Engineer: The target is a DUF982 domain-containing protein from the Sinorhizobium/Ensifer group: MHCFWWEKSVELELGETGGYRAVKSTREAVECLLLRWPQRDGHALAAAKRTCLQALDGKIKTEKARRAFIKAAEEAHISIRSQ

The starting design is a 94-residue minibinder: SQEAIRRAAAEGTRVHDEAAGDPKMSPETVQRKLAQAIAALSFEPQVRIVLALLKYNAEELHAAKKKKGAGKRIKGLENVKEALLGLLTEIFAQ

A model of the two together, with the target as the first chain:
């Protein structure tokens, strides 16, 4: 039982392949934010990083991390196919 | 190199398991040992190893909480979780 799985995945267009990637957990979101993100700075990006750490620490619900991740993607103008 | 990444991942797992069995090892000490294990790697493999160790730690905590008399192991595993999150926080600050 992993407390970091999301009830709904977020499918977003990332990286050089141009395909949609399903992000299903806070850990996968952190991977995207650190390794695959098109921006280095942004208010929503900073908030998503902080919120994901709090969720991994168990201090907030993973749905809050999921929503912060979506806002960071919107800030970065990343296409979201489903959420 | 792939060999360096494999060696660092193995050392990270060894540190995790050592600390899980020694609840007196402070989270700060565990974090320093984990940081040393990955220090020679570039940014991407560092992130991947820390995230992999967080997953492993969560699985071990879940299993330990199902067993009676696992209090020392649970405390050790929680110290490692704190160390891994501290290390991830430092990585975010880069």
């Amino acid at each position: 039982m992993h407390c970091f799985w999301w009830e709904k995945s977020v499918e977003l267009e990332l990286g050089e392949t141009g395909g949609y990637r399903a992000v299903k957990s806070t850990r996968e979101a952190v991977e995207c934010l650190l390794l695959r993100w098109p921006q280095r700075d942004g208010h929503a990006l900073a908030a998503a990083k902080r919120t994901c750490l709090q969720a991994l620490d168990g201090k907030i619900k993973t749905e809050k991390a999921r929503r912060a991740f979506i806002k960071a993607a919107e800030e970065a103008h990343i296409s979201i196919r489903s959420q | 190199s792939q060999e360096a990444i494999r060696r660092a991942a193995a050392e990270g797992t060894r540190v995790h398991d050592e600390a899980a069995g020694d609840p007196k090892m402070s989270p700060e000490t565990v974090q320093r040992k984990l940081a040393q294990a990955i220090a020679a790697l570039s940014f991407e493999p560092q992130v991947r190893i820390v995230l992999a160790l967080l997953k492993y730690n969560a699985e071990e905590l879940h299993a330990a909480k199902k067993k009676k008399g696992a209090g020392k192991r649970i405390k050790g595993l929680e110290n490692v979780k704190e160390a891994l999150l501290g290390l991830l926080t430092e990585i975010f600050a880069q």

How does it sit on the target?

Analyst: All structures and outcomes here are computed, by comparing predicted interfaces, rather than measured. The binder presents helices 3 and 4. On helix 3, Phe43, Val47 and Leu51 cover a hydrophobic patch formed by target Val30, Leu34 and Leu35, while Glu44 and Arg48 form salt bridges with target Arg36 and Glu31, respectively. The far end of that helix reaches the target's N-terminal loop. On helix 4, Leu85, Leu88, Thr89 and Phe92 meet the adjoining surface around target Leu53 and Leu56.

Engineer: What does Leu51Glu in the binder do to the strength of the complex?

Analyst: It weakens the predicted complex greatly. Leu51 rests against target Val30 and Glu31, and with glutamate the binder has no reliable placement. A negative charge probably suits neither the hydrophobic valine nor the acid beside it.

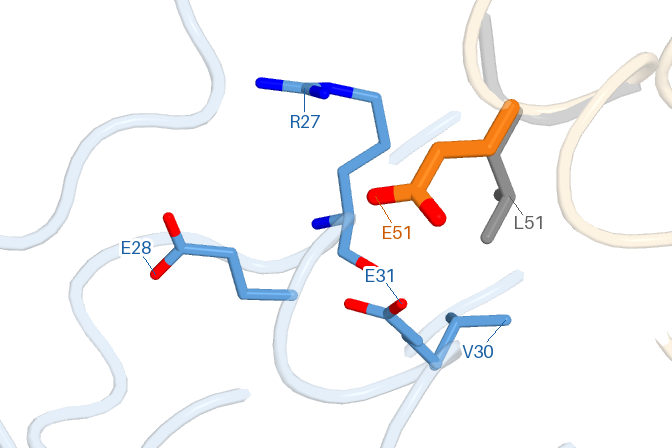
Leu51Glu is laid onto the earlier pose near target Arg27, Val30 and Glu31, with the old side chain gray, the new one orange and target residues blue. The close-ups each come from a single predicted structure, whose polar contacts are dashed; the description keeps to bonds found in a majority of the models.

Engineer: True or false: with Phe43His + Leu88Arg, the binder no longer binds as well as the starting design.

Analyst: True, it is predicted to bind far less well. Phe43 normally touches target Leu35, and Leu88 meets target Val30 and Leu53. The variant cannot be placed with confidence, plausibly because both hydrophobic contacts receive more polar side chains.

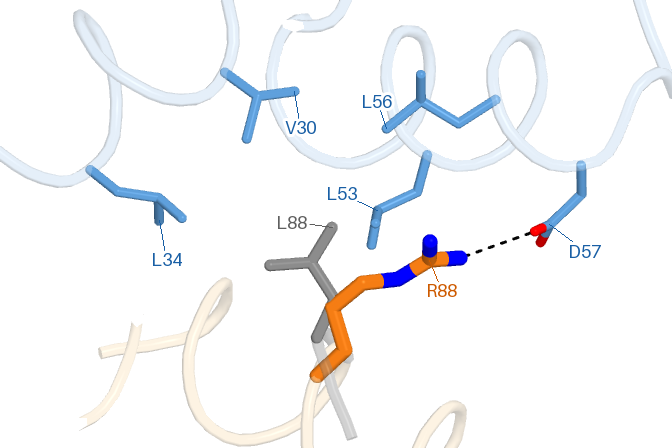
Leu88Arg is shown with target Val30, Leu34, Leu53 and Leu56.

Engineer: Claim: the Arg48Lys + Glu82Gln variant and the starting design bind about equally. True or false?

Analyst: False; the variant is predicted to bind better and becomes the current lead. Lys48 stays against target Leu35 but gives up the salt bridge to target Glu31. On helix 4, Glu82 has no lasting contact, whereas Gln82 hydrogen-bonds to target Asp57. An amide should suit that acidic neighbor better, though the two substitutions' effects are not separated.

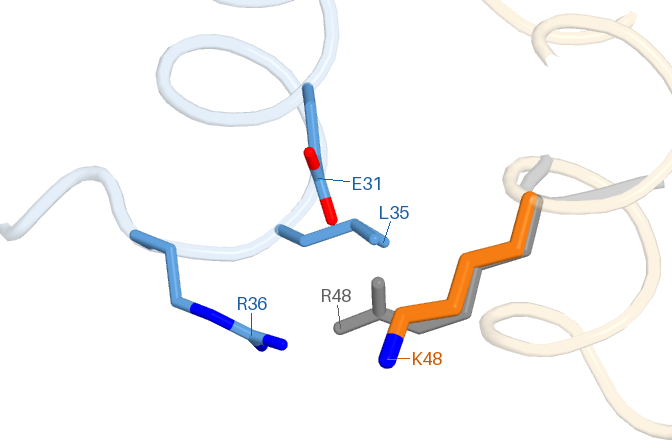
Arg48Lys is shown with target Glu31, Leu35 and Arg36.

Engineer: Does Leu85Ile + Leu88Val push affinity up or down?

Analyst: Down, in the prediction. Ile85 keeps target Leu56 but loses target Asp57, and Val88 keeps target Leu53 but loses target Val30. Binder Ile91 picks up target Leu34, but the binder's Gln82 hydrogen bond disappears. These beta-branched side chains may lack leucine's reach or shape.

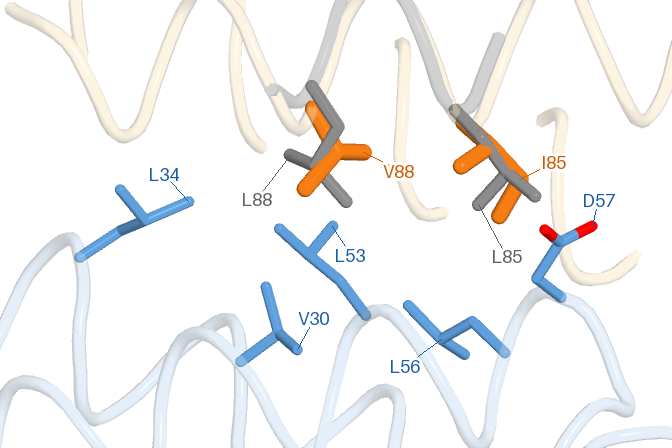
Leu85Ile + Leu88Val is shown with target Val30, Leu53, Leu56 and Asp57.

Engineer: Which direction does binding move with Leu88Asp + Thr89Tyr?

Analyst: Predicted binding falls steeply, and no dependable arrangement emerges. In the current lead, Leu88 lies against target Val30 and Leu53, and Thr89 only grazes the latter. Both charges tried at 88 accompany large losses, suggesting it needs a nonpolar residue, although the bulky tyrosine could contribute.

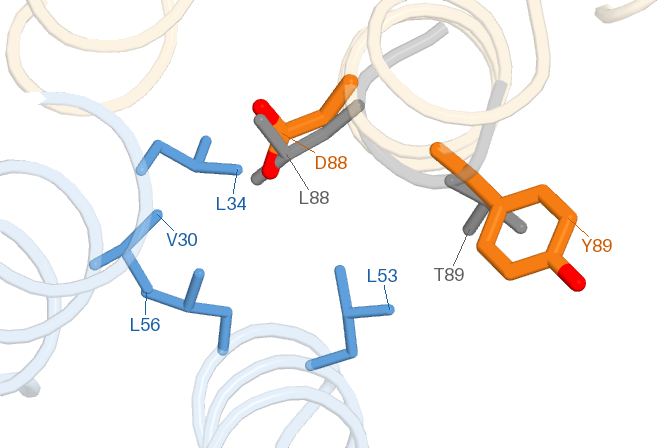
Leu88Asp + Thr89Tyr is laid onto the earlier pose near target Val30, Leu34 and Leu53.

Engineer: Does His62Asn + Leu85Pro reduce the binder's affinity?

Analyst: Yes, computed affinity drops sharply. Asn62 touches target Met1, where the current lead's His62 has no steady partner, and Pro85 still meets target Leu56 and Asp57. However, binder Phe43, Gln82 and Leu88 lose target Leu35, Asp57 and Val30, respectively. Proline lacks the backbone hydrogen-bond donor a helix uses, so it may distort helix 4.

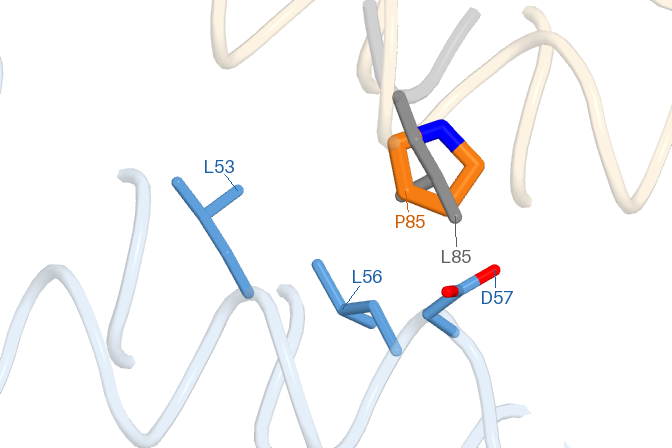
Leu85Pro is shown with target Leu53, Leu56 and Asp57.

Engineer: What does Leu54Val do to the strength of the complex?

Analyst: It strengthens the modelled complex and is carried forward. Leu54, on helix 3, has no consistent target contact, while Val54 nestles against target Phe4 and Arg27. Binder Ile91 also gains target Leu34, though binder Leu88 loses target Val30. The smaller side chain may let the helix settle more snugly.

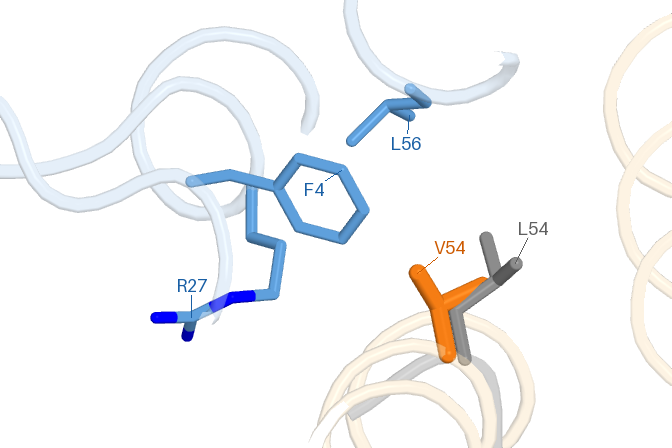
Leu54Val is shown with target Phe4, Arg27 and Leu56.

Engineer: True or false: with Leu51Asp + Phe92Tyr, the binder no longer binds as well as the current lead.

Analyst: True, predicted binding is far worse, and the binder docks differently. Position 51 leaves target Val30 and Glu31 for a salt bridge with target Lys49. Tyr92 keeps target Lys49 and Leu53 and adds a backbone hydrogen bond with target Arg50, but loses target Val30 and Leu34. The new polar contacts apparently cannot repay the lost hydrophobic packing.

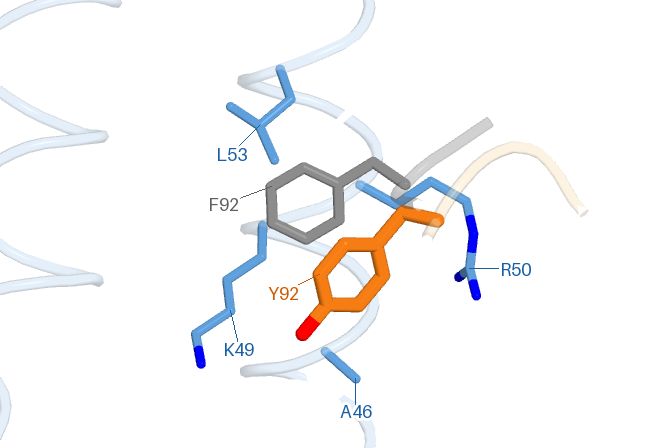
Phe92Tyr is shown near target Lys49, Arg50 and Leu53, with the old binder laid onto the new pose.

Engineer: Claim: the Phe43Tyr + Glu44Asp variant and the current lead bind about equally. True or false?

Analyst: True, as modelled, so the current lead stays. Tyr43 still offers target Leu35 an aromatic ring, and Asp44 still touches that leucine and pairs with target Arg36. The relevant chemistry seems preserved, although binder Val54 loses target Phe4.

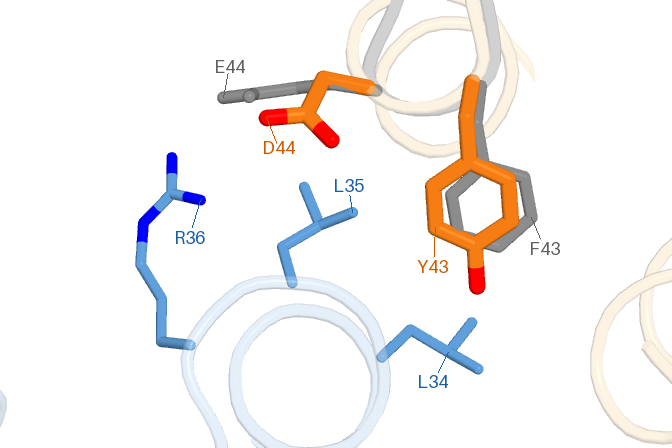
Phe43Tyr + Glu44Asp is shown with target Leu34, Leu35 and Arg36.

Engineer: In your view, does Ala58Gly + His62Arg push affinity up or down?

Analyst: Down, by prediction. Ala58 sits against target Cys3 and Phe4, while glycine only skims the latter. His62 hydrogen-bonds to target His2 in the current lead, while arginine hardly reaches it. Binder Val54 and Glu59 also lose contacts, and binder Lys55 nears the like-charged target Arg27. Losing alanine's methyl group and helix preference may loosen this end, but glycine is not tested alone.

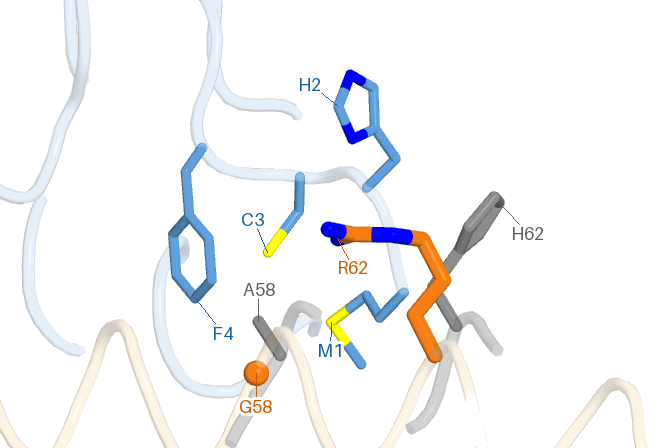
Ala58Gly + His62Arg is shown with target Met1, His2, Cys3 and Phe4.

Engineer: Which direction does binding move with His62Ile?

Analyst: Nowhere; predicted binding stays flat. Isoleucine merely brushes target Met1, His2 and Cys3, giving up the hydrogen bond, and binder Val54 loses target Phe4. That bond therefore looks dispensable, which casts more suspicion on glycine in the previous variant.

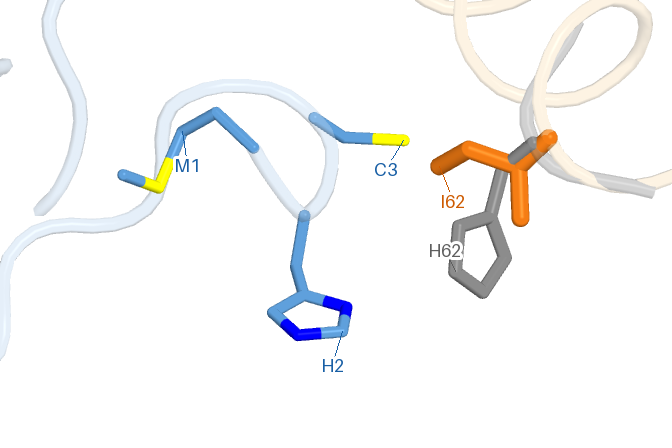
His62Ile is shown with target Met1, His2 and Cys3.

Engineer: Does Lys48Arg + Thr89Lys reduce affinity for the target?

Analyst: No, computed affinity seems steady, and the current lead stays. Arg48 restores the salt bridge to target Glu31, and Lys89 leans on target Leu53 more than threonine does, with no net benefit. This hints that Gln82 matters more than Lys48 in their shared gain, without proving it.

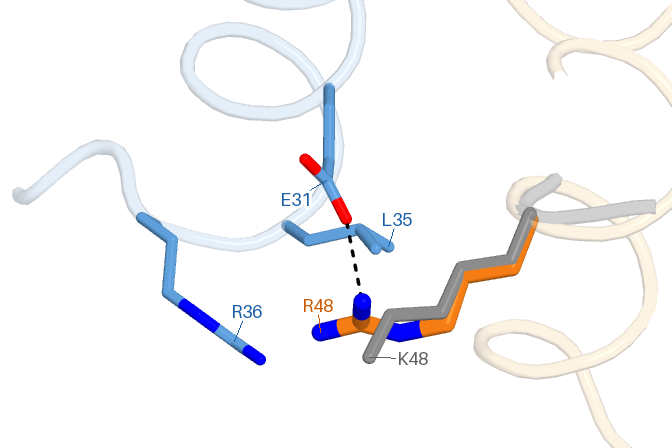
Lys48Arg is shown with target Glu31, Leu35 and Arg36.

Engineer: What does Glu59His + Phe92Ile do to the strength of the complex?

Analyst: Nothing notable in the prediction, so neither is kept. His59 touches target Cys3, as glutamate does. Ile92 holds target Leu34 and Leu53 but loses target Val30 and Lys49, and binder Gln82 and Ile91 lose their contacts. A smaller hydrophobic residue may suffice at 92, though the contacts don't explain why these losses cost so little.

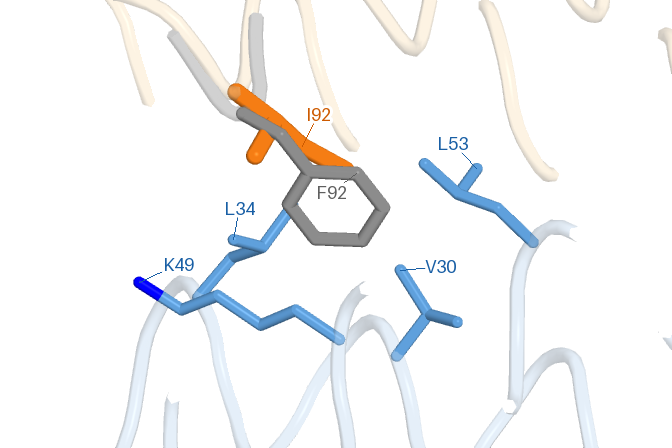
Phe92Ile is shown with target Val30, Leu34, Lys49 and Leu53.

Engineer: True or false: with Glu44Leu + Val47Leu, binding falls short of the current lead's.

Analyst: True, it is predicted to be much weaker, with the binder repositioned. Position 44 leaves target Leu35 and Arg36 for target Leu56 and Asp57. Val47 fits against target Leu34 and Leu35, whereas Leu47 makes only glancing contacts. Removing the salt bridge, enlarging residue 47, or both may unseat helix 3.

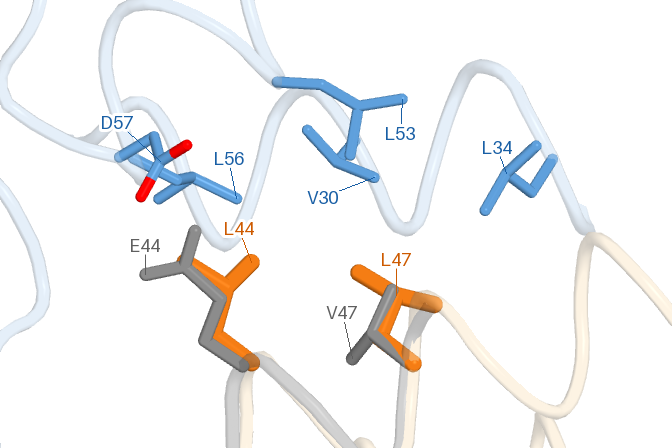
Glu44Leu + Val47Leu is shown near target Leu34, Leu56 and Asp57, with the old binder laid onto the new pose.

Engineer: Claim: the Ala9Arg + Ile91Phe variant and the current lead bind about equally. True or false?

Analyst: False; the variant is expected to bind better and becomes the current lead. Position 9, on helix 1, has no stable target contact either way. Phe91 meets target Leu34, as isoleucine does, while binder Phe92 gains target Leu33 and binder Lys81 forms a salt bridge with target Asp57. The larger ring may seat helix 4 better, though an indirect effect of Arg9 remains possible.

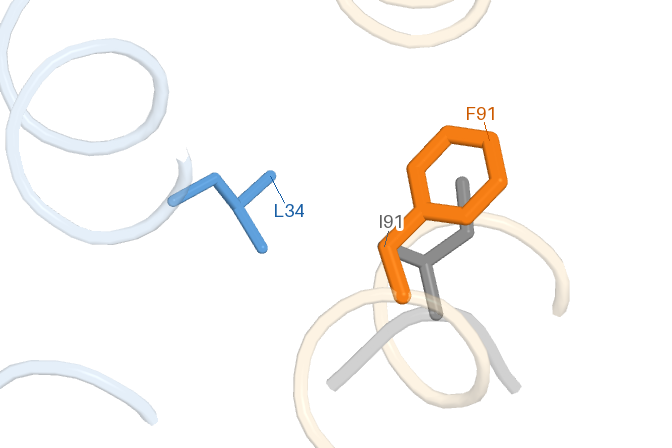
Ile91Phe is shown with target Leu34.

Engineer: Would you say Ala40Lys + Ala52Ser pushes affinity up or down?

Analyst: Neither direction, the prediction suggests, and neither is kept. Position 40, in a loop, and position 52, on helix 3, make no persistent target contact before or after, so the added polarity probably has little to act on.

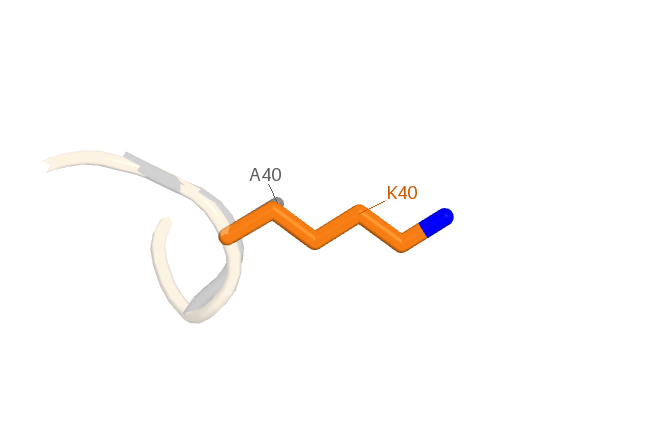
Ala40Lys is shown with no target residue close enough to draw.

Engineer: Which direction does binding move with Val15Ile?

Analyst: Modelled binding stays level, so valine remains. Neither side chain engages the target from helix 1, and the binder seems to accommodate the extra carbon.

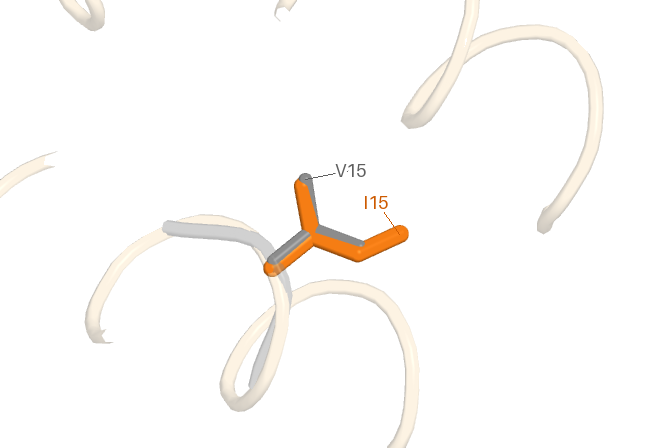
Val15Ile is shown with no target residue close enough to draw.

Engineer: Does His62Ser + Ala70Gly reduce the binder's affinity?

Analyst: No, predicted affinity holds steady, and the current lead is unchanged. Ser62 gives up histidine's contact with target His2, and loop position 70 has no regular partner either way. Again, position 62 appears to contribute little.

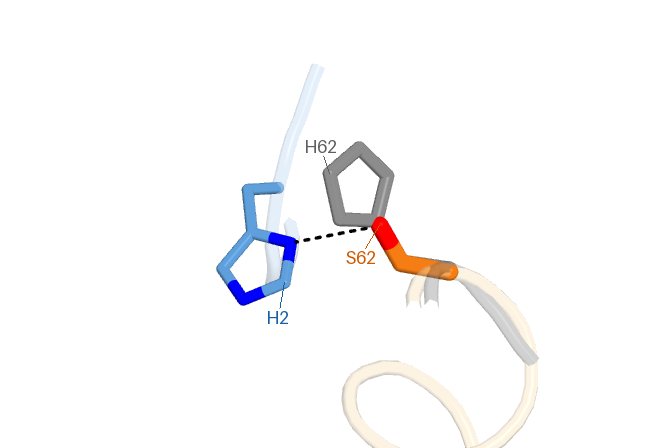
His62Ser is shown with target His2.

Engineer: Which design ranks best overall?

Analyst: The one carrying Ala9Arg + Arg48Lys + Leu54Val + Glu82Gln + Ile91Phe. It has a confidently modelled interface and is predicted to bind far better than the starting design.

Its sequence is: SQEAIRRARAEGTRVHDEAAGDPKMSPETVQRKLAQAIAALSFEPQVKIVLALVKYNAEELHAAKKKKGAGKRIKGLENVKQALLGLLTEFFAQ

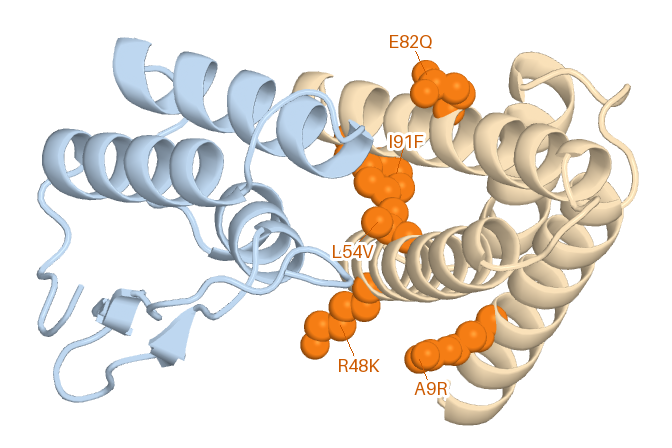
The whole final complex shows the target in pale blue and the binder in pale orange, with side chains that differ from the start as orange spheres.

Engineer: What does this target want from a binder?

Analyst: The predictions favor a hydrophobic face over target Val30, Leu34, Leu35, Leu53 and Leu56, supplied by binder Val47, Leu51, Leu85, Leu88, Phe91 and Phe92, with an aromatic ring at 43. Isoleucine appears acceptable at 92. Near target Cys3 and Phe4, they favor compact nonpolar side chains, as in binder Val54 and Ala58. Leu54Val is the only gain traced to a single substitution.

Around that face, they favor an acid at binder position 44 for target Arg36, and binder Lys81 and Gln82 beside target Asp57. Either lysine or arginine serves at 48, and binder positions 15, 40, 52, 59, 62 and 70 seem to allow some variation.

The clearest thing to avoid is an acid at binder position 51. Paired substitutions also argue, less directly, against a charge at 88, proline at 85, glycine at 58, beta-branched residues at 85 and 88 together, and removing the acid at 44 while enlarging 47. Overall, the predictions favor preserving the hydrophobic fit before adding polar contacts around it.